Designing a nanobody against a pyridoxamine 5'-phosphate oxidase domain protein

The target is a pyridoxamine 5'-phosphate oxidase N-terminal domain-containing protein from Candidatus Wolfebacteria.

Target sequence: MNLTEKQKELLNRRKVVALATASKDADPQVTFVEINLVEDDDLVFTDNQMTTARNNILENGKVVLMAFEQDYGYCLKLFGTAQYHTGGERFEYVKHLADNEGFSPRAAVVITIEHVIEFS

Starting nanobody, numbered sequentially: QVQLVESGGGLVQVGGSLRLSCVVSGSGFRILMYGWYRQAPGKRREMVADILSSGKPDYAGSVKGRFTISRDNAKKTSYLQMNNVKPEDTGVYYCRLITNDEYWGQGTQVTVSS

A model of the two together, with the target as the first chain:
Amino acid sequence: MNLTEKQKELLNRRKVVALATASKDADPQVTFVEINLVEDDDLVFTDNQMTTARNNILENGKVVLMAFEQDYGYCLKLFGTAQYHTGGERFEYVKHLADNEGFSPRAAVVITIEHVIEFS
Amino acid sequence: QVQLVESGGGLVQVGGSLRLSCVVSGSGFRILMYGWYRQAPGKRREMVADILSSGKPDYAGSVKGRFTISRDNAKKTSYLQMNNVKPEDTGVYYCRLITNDEYWGQGTQVTVSS
């Protein structure tokens, strides 16, 4: 599904978001990630330092992202499926980002957005 | 392993300036964001400014144009330059660090006097 302009504006400004994942046994994990690219129905971030979240994504791709305004007056929950790319166009994109200079990206993580909840 | 130390707080006259520092120690992590928050007595802790890894800042409306956040990635340090301070800027200022996790400093007191 396509993100609205308001939703994209928030994600482009509040790029550091909480990422929720779970194992096949429903053991949950929350970590912080930085969104590198916001598209109409996709988000991209880089795996530089993920641990449990990486294992969960490799095991199953179900994720929730949470982003919010500084005063929590506008919040998004983004439900989607994550794909872990160690090669190809998305991986080449994150490898060449200036923001990743000095780090060794392991993958691009691409989130296909399936459902969005807005609240405040 | 990750430690944050704020410094630079103190007494400052209305209209004056202070520079706060947040020094991060430890290795093996990427810093996604530094944030500066403040808390006045009896109030909730509020965001003042934060700065992304790219160097792009964001400010609370009450400090925009008066405060400047910066980061020096080589020194693992964030600075908050506070100019033209007002009585409402009084409070404890906390550094917030985001890696794949969240960390807070101990806070440094800023007191604006007339």
């Amino acid at each position: 599904m396509n993100l609205t302009e308001k939703q994209k504006e928030l994600l482009n400004r509040r790029k550091v978001v909480a990422l929720a994942t779970a194992s096949k046994d429903a053991d949950p994990q929350v970590t912080f990630v930085e969104i590198n690219l916001v598209e109409d129905d996709d988000l991209v971030f880089t795996d530089n330092q993920m641990t449990t979240a990486r294992n969960n994504i490799l095991e199953n791709g179900k994720v929730v992202l949470m982003a919010f305004e500084q005063d929590y007056g506008y919040c998004l929950k983004l439900f989607g499926t994550a794909q872990y790319h160690t090669g190809g166009e998305r991986f080449e994109y994150v490898k060449h980002l200036a923001d990743n200079e000095g780090f060794s990206p392991r993958a691009a993580v691409v989130i296909t957005i399936e459902h969005v909840i807005e609240f405040s | 392993q990750v430690q944050l130390v704020e410094s630079g707080g103190g007494l400052v006259q209305v209209g004056g300036s202070l520079r706060l520092s947040c020094v991060v120690s430890g290795s093996g992590f990427r810093i996604l964001m530094y944030g500066w928050y403040r808390q006045a007595p009896g109030k909730r802790r509020e965001m003042v400014a934060d700065i992304l890894s790219s160097g792009k800042p964001d400010y609370a409306g009450s400090v925009k144009g008066r405060f400047t956040i910066s980061r020096d990635n080589a020194k693992k340090t964030s600075y908050l330059q506070m100019n033209n301070v007002k009585p409402e800027d009084t409070g404890v200022y906390y550094c917030r660090l985001i890696t794949n996790d969240e960390y807070w400093g101990q806070g440094t007191q800023v007191t604006v006097s007339s």

Every structure here, and every gain, loss or lack of change in binding, is computed rather than measured.

The first mutant combines T99L and D101S in the binder's CDR3, where Thr99 grazes target Phe32 and Gln49, and Asp101 grazes Phe32. How would you expect complex formation to respond? It is predicted to be disfavoured. The new side chains remain just as peripheral, and binder Glu102 stops packing on Phe32. Neither substitution can be blamed alone.

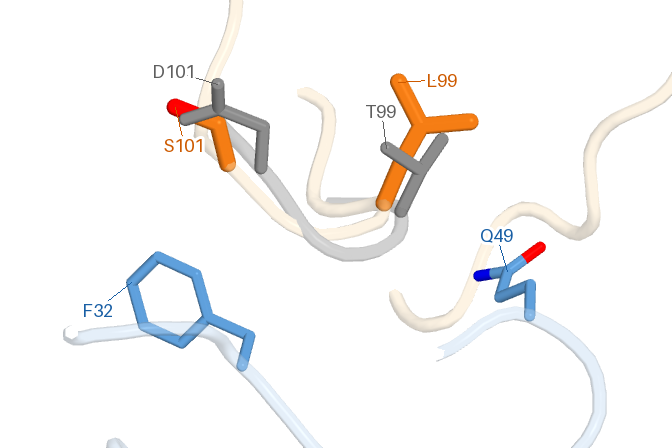
T99L and D101S beside target Phe32 and Gln49, with old side chains in gray, new ones in orange and target residues in blue. Only one of the repeated predictions is pictured each time, with dashes for its possible hydrogen bonds; the text goes by what most predictions agree on, which may be fewer bonds.

In CDR2, binder Asp58 forms salt bridges with target Arg13 and Arg14 and hydrogen-bonds to Gln70, while binder Arg96 in CDR3 only brushes target Phe32. What are D58Y and R96W together likely to do to binding? Likely diminish it sharply, and the mutant cannot be placed reliably on the target. Removing an acid from beside two arginines is a plausible cause, though the bulky tryptophan may also contribute.

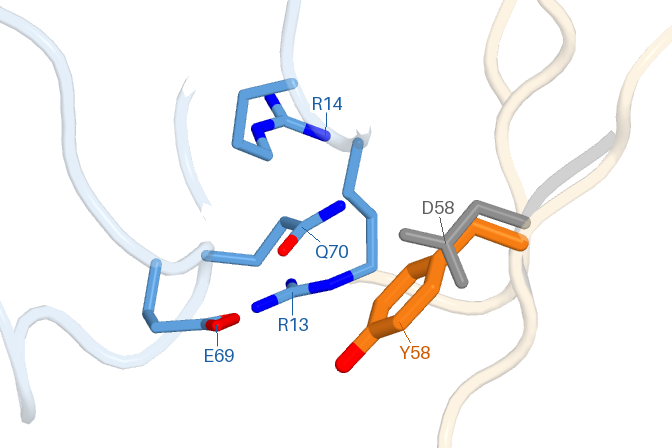
D58Y with target Arg13, Arg14, Glu69 and Gln70.

Binder Ile98 in CDR3 packs against target Val16 and Phe32, both on strands. Is it true or false that I98M would cost some binding? True, by prediction. Methionine reaches the same two residues and binder Gly28 gains a backbone hydrogen bond to target Gln49, but binder Glu102 loses Phe32. The stiffer, branched isoleucine may fit this hydrophobic patch better.

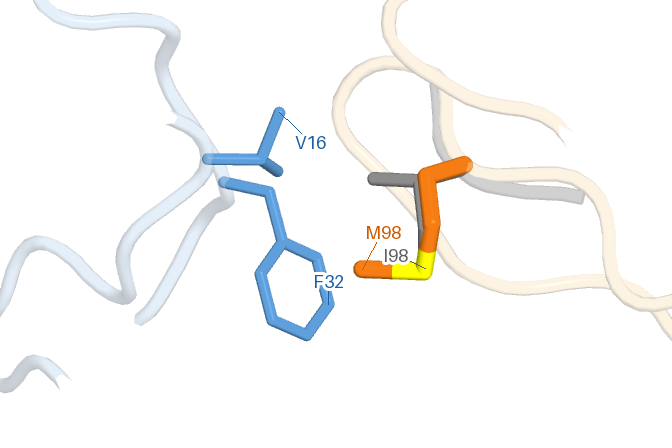
I98M with target Val16 and Phe32.

Binder Asp50 in CDR2 makes a salt bridge with target Arg14. What would you predict for complex formation with D50W? It is predicted to be strongly disfavoured, and no dependable binding arrangement emerges. Tryptophan cannot balance the arginine's charge and probably crowds the space the small acid occupied.

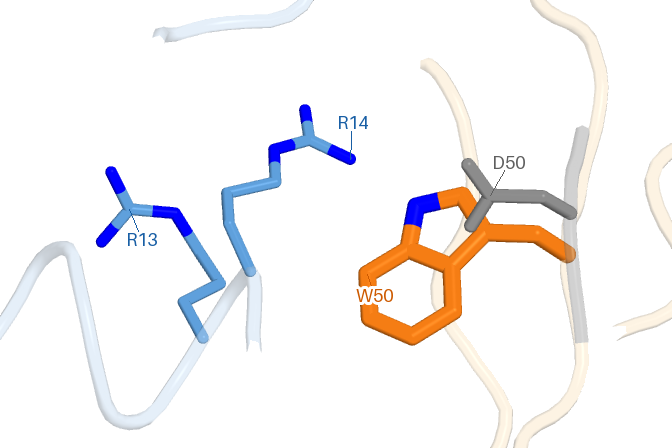
D50W with target Arg13 and Arg14.

The backbone of binder Asn100 in CDR3 hydrogen-bonds to target Thr31 and to the backbone of Phe32, and the residue packs on Gln49. What is N100M likely to do to binding? Likely weaken it. Methionine keeps these interactions and adds packing on target Met50, so the contacts do not explain the loss. A polar side chain may simply suit this spot better.

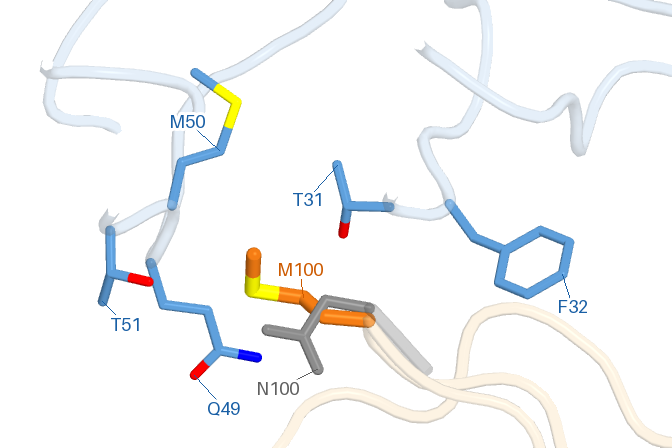
N100M with target Thr31, Phe32, Gln49, Met50 and Thr51.

Binder Ser53 in CDR2 hydrogen-bonds to target Glu34. True or false: would S53K lose binding? True, in the model. Lysine forms a salt bridge with Glu34 and packs on target Asp99, but binder Arg30 loses its own bridge to Glu34. The two positive side chains seem to compete for one acid.

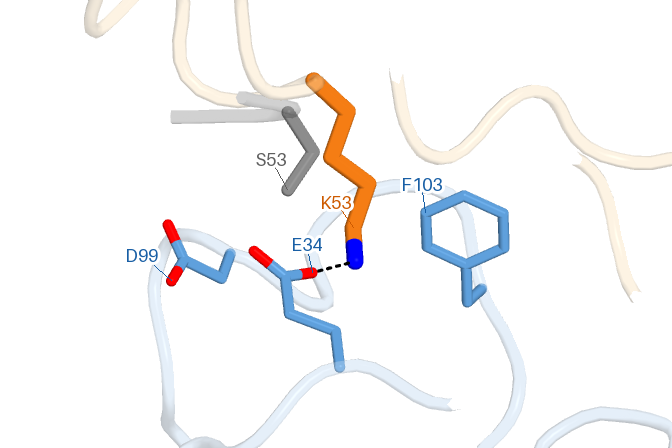
S53K with target Glu34, Asp99 and Phe103.

D101G removes the side chain of binder Asp101, which has only a glancing contact with target Phe32. Can you predict the effect on complex formation? It is computed to be less favourable. Gly101 still skims Phe32, but binder Asn100 loses its backbone hydrogen bonds to target Thr31 and Phe32, and binder Ile98 leaves target Val16. Glycine's flexibility probably loosens CDR3, showing how a marginal residue can support its neighbours.

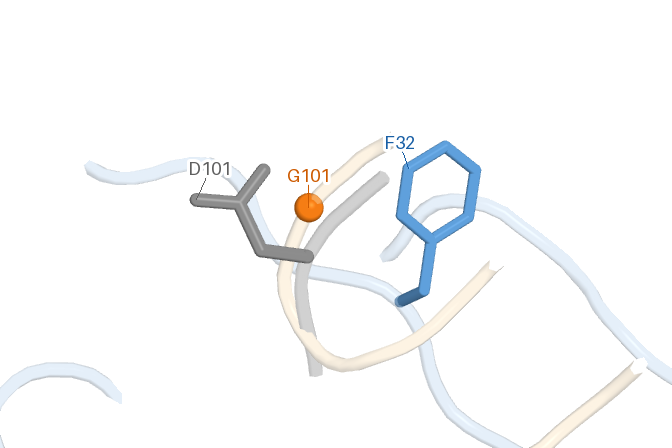
D101G with target Phe32.

Binder Ser54 in CDR2 lies at the edge of target Asp99, and binder Thr99 lightly meets target Phe32 and Gln49. What are S54N and T99I likely to do to binding? Likely reduce it greatly, leaving no trustworthy model of the complex. Such faint original contacts do not explain a drop this large, and the two effects cannot be separated.

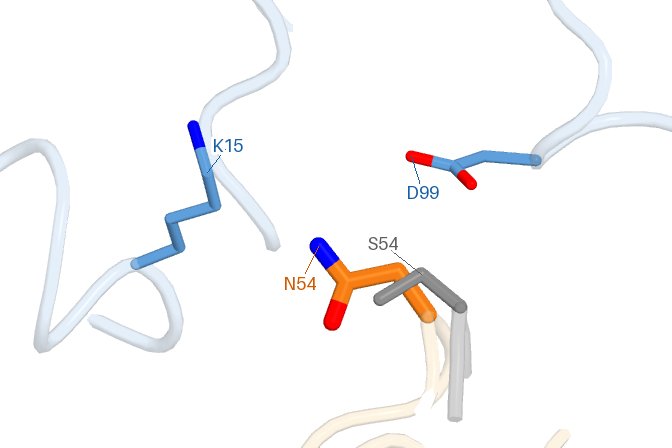
S54N with target Lys15 and Asp99.

Binder Leu52 in CDR2 packs on target Lys15, and binder Asp101 grazes target Phe32. Is it true that L52F with D101N would cost binding? No, predicted binding stays about the same. Phe52 packs on target Arg14 and Val16 instead, while Asn101 stays at the fringe. One packing arrangement apparently replaces another without a net benefit, so this mutant is not kept.

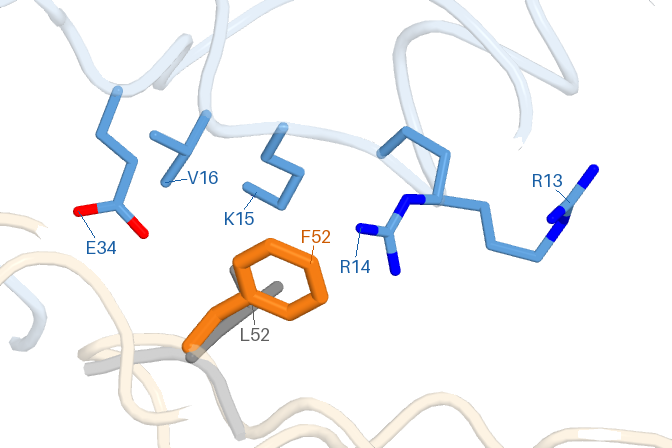
L52F with target Arg13, Arg14, Lys15, Val16 and Glu34.

Binder Arg30 in CDR1 makes a salt bridge with target Glu34, hydrogen-bonds to target Asn100 and the backbone of Asp99, and packs on Phe103, while its own backbone bonds to Gln49. Binder Tyr59 in CDR2 just reaches target Gln70. How would R30N with Y59H affect complex formation? It is predicted to be disfavoured. Asn30 holds only Gln49 and Phe103, and His59 makes no lasting contact. The missing reach and charge at position 30 are the likelier cause, though the pair does not prove it.

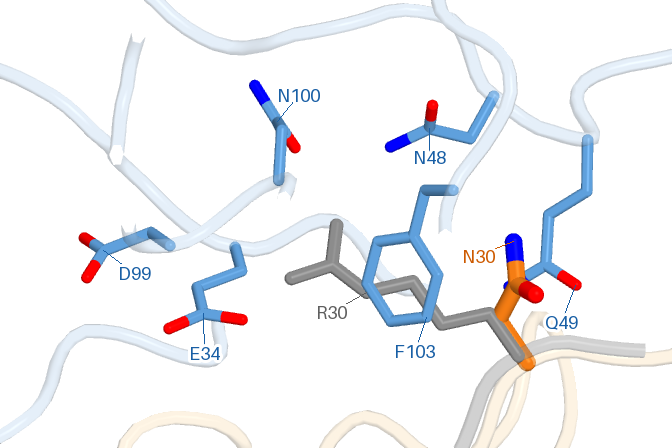
R30N with target Glu34, Asn48, Gln49, Asp99, Asn100 and Phe103.

D50Q puts a neutral amide in place of binder Asp50, the salt-bridge partner of target Arg14. What is it likely to do to binding? Likely diminish it. Gln50 hardly meets Arg14, and the binder also loses the contacts of Met33 with target Val16, Asp58 with Arg13 and Glu102 with Phe32. Together with D50W, this suggests that a short acid here helps seat the wider interface.

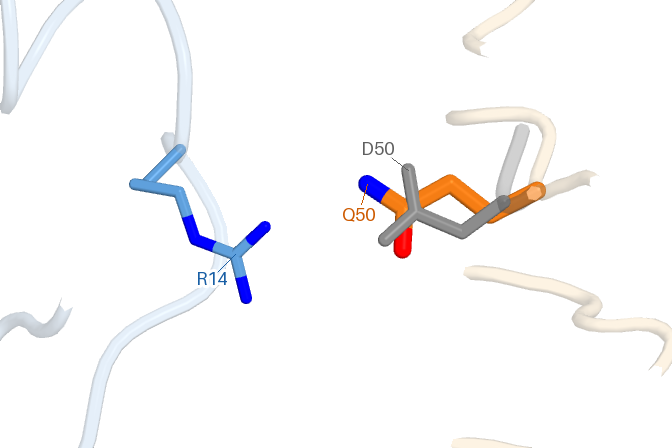
D50Q with target Arg14.

Binder Ser54 makes only slight contact with target Asp99. True or false: would S54Y give up some binding? True, as modelled. Tyrosine packs on target Ala98 and Asp99, and binder Leu52 gains target Val16, but binder Met33 and Ile98 both lose Val16 and Glu102 loses Phe32. The large ring may nudge the binder away from the hydrophobic patch.

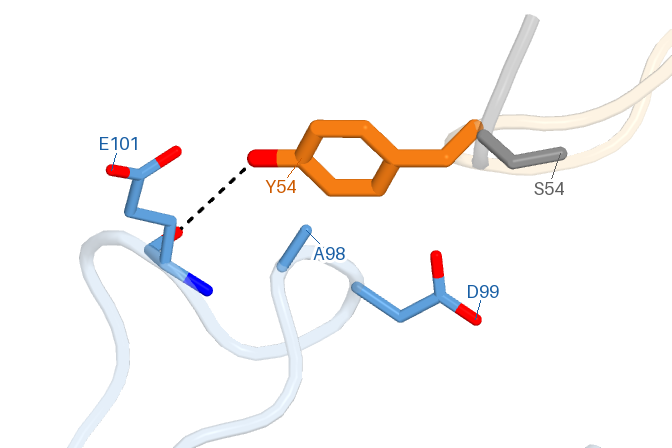
S54Y with target Ala98, Asp99 and Glu101.

Binder Leu32 in CDR1 rests on target Val16, Val33 and Glu34, while binder Ser54 skirts target Asp99. What do you predict for complex formation with L32I and S54A? It is expected to be disfavoured. Ile32 keeps the same partners, Ala54 packs on Asp99, and binder Arg30 gains target Asn48. These contacts offer no clear reason for the decline.

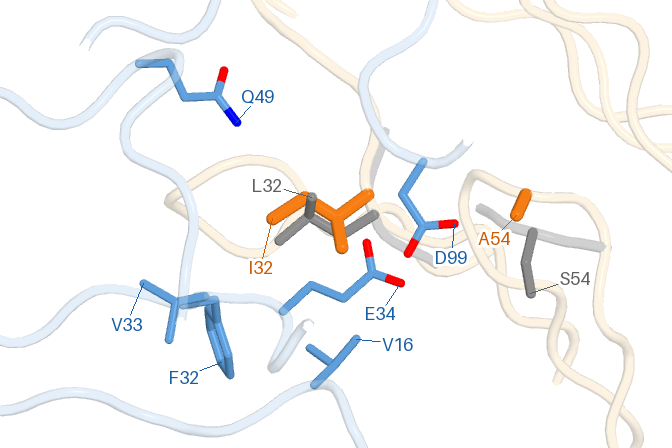
L32I and S54A with target Val16, Phe32, Val33, Glu34, Gln49 and Asp99.

Binder Asn100 bonds through its backbone to target Thr31 and Phe32 and packs on Gln49, with binder Asp101 at the margin of Phe32. What are N100Q and D101H likely to do to binding? Likely little or nothing. Gln100 preserves those contacts and adds a hydrogen bond to the Gln49 backbone, while His101 remains marginal. Keeping an amide may explain the tolerance. The starting design is still the parent sequence.

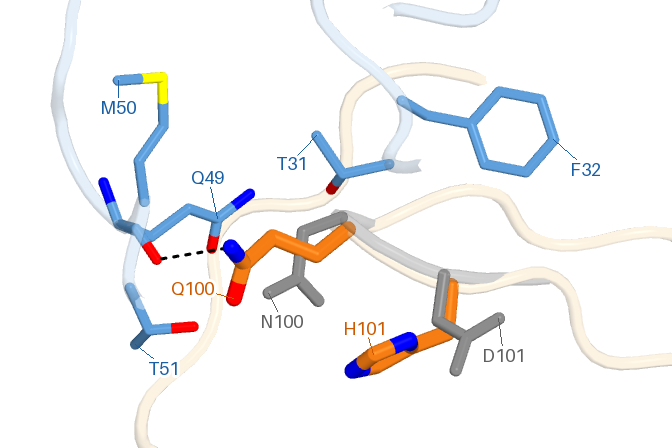
N100Q and D101H with target Thr31, Phe32, Gln49, Met50 and Thr51.

Binder Phe29 in CDR1 scarcely contacts Gln49 on a target loop. Is it true or false that F29K would cost binding? False, as it is predicted to gain binding. Lys29 packs on Gln49, perhaps because a flexible chain with a charged tip suits this polar loop better than a rigid ring. This mutant becomes the parent sequence.

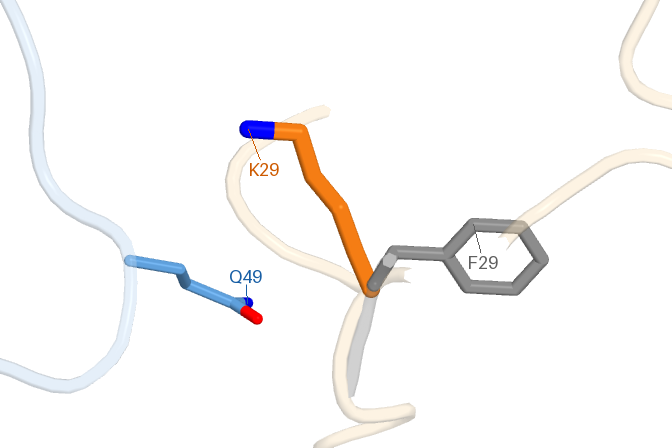
F29K with target Gln49.

Binder Arg30 engages target Glu34, Gln49, Asp99, Asn100 and Phe103. What would you predict for complex formation when R30K is added? It is predicted to be favoured. Lysine retains all of these interactions, although binder Leu32 loses a contact it has with target Phe32 in the parent sequence. The contacts do not account for the gain, but the smaller charged tip may fit more easily. R30K is carried forward.

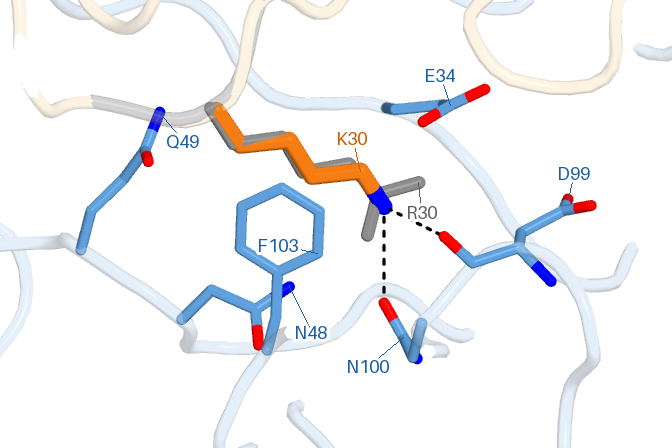
R30K with target Glu34, Asn48, Gln49, Asp99, Asn100 and Phe103.

Binder Leu52 packs on target Lys15, and binder Thr99 brushes target Phe32 and Gln49. What are L52E and T99S likely to do to binding? Likely enhance it. Glu52 packs along target Arg14, Lys15 and Val16 and hydrogen-bonds to the backbone of the last two, while Ser99 stays peripheral. Binder Lys30 gains a salt bridge and Ser53 a hydrogen bond to target Asp99, and Leu32 trades target Glu34 for Phe32. Binder Asp58 loses its bridge to target Arg13, and Ile98 loses Val16. An acid gripping the backbone of a basic loop is an appealing explanation, but T99S may share the credit. Both join the parent sequence.

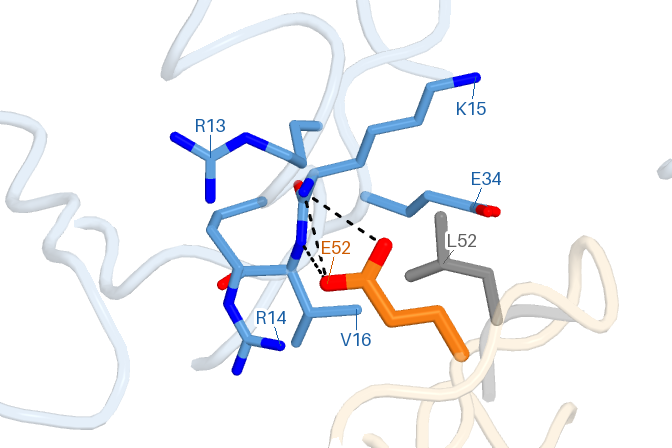
L52E with target Arg13, Arg14, Lys15, Val16 and Glu34.

Binder Glu52 now holds that stretch of the target, and binder Asn100 hydrogen-bonds to target Thr31, Phe32 and Gln49. True or false: would E52V with N100Q lose binding? True, by prediction. Val52 only packs on Lys15, and Gln100 loses the bond to Phe32 and one to Gln49. Binder Ser53, Lys56 and Asp58 find new contacts, but Lys30 loses both salt bridges and Ser53 its bond to target Asp99. Since N100Q was tolerated in an earlier pair, losing the glutamate is the likelier cause, though it is not isolated.

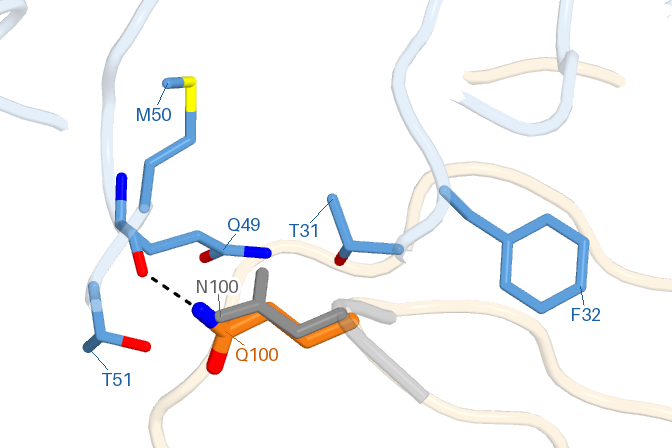
N100Q with target Thr31, Phe32, Gln49, Met50 and Thr51.

The best design overall carries F29K, R30K, L52E and T99S. It is predicted to bind far better than the start, with a confidently modelled interface.

Final sequence: QVQLVESGGGLVQVGGSLRLSCVVSGSGKKILMYGWYRQAPGKRREMVADIESSGKPDYAGSVKGRFTISRDNAKKTSYLQMNNVKPEDTGVYYCRLISNDEYWGQGTQVTVSS

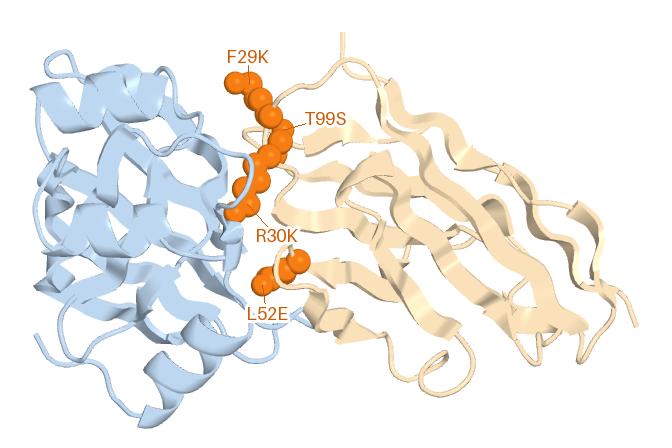
The final complex, with the target in pale blue, the binder in pale orange and the side chains that differ from the start as orange spheres.

The predictions favour a binder that complements both charged regions of this target. Facing target Arg14 and Lys15, they favour aspartate at binder position 50 and, on evidence from paired substitutions, aspartate at 58 and glutamate at 52. Facing target Glu34 and Asp99, they favour a long positive side chain at binder position 30, preferably lysine, with a small hydrogen-bonding serine at 53. Binder Leu32, Met33 and Ile98 cover the hydrophobic patch around target Val16 and Phe32. Binder Lys29 and an amide at 100 suit target Gln49, while the backbone at 100 holds Thr31 and Phe32.

The predictions argue against neutral or bulky replacements for the CDR2 aspartates, a second positive charge competing for target Glu34, a large ring at binder position 54 and glycine at 101. An added contact is a poor guide by itself, since several mutants gain one and are still predicted to bind less well.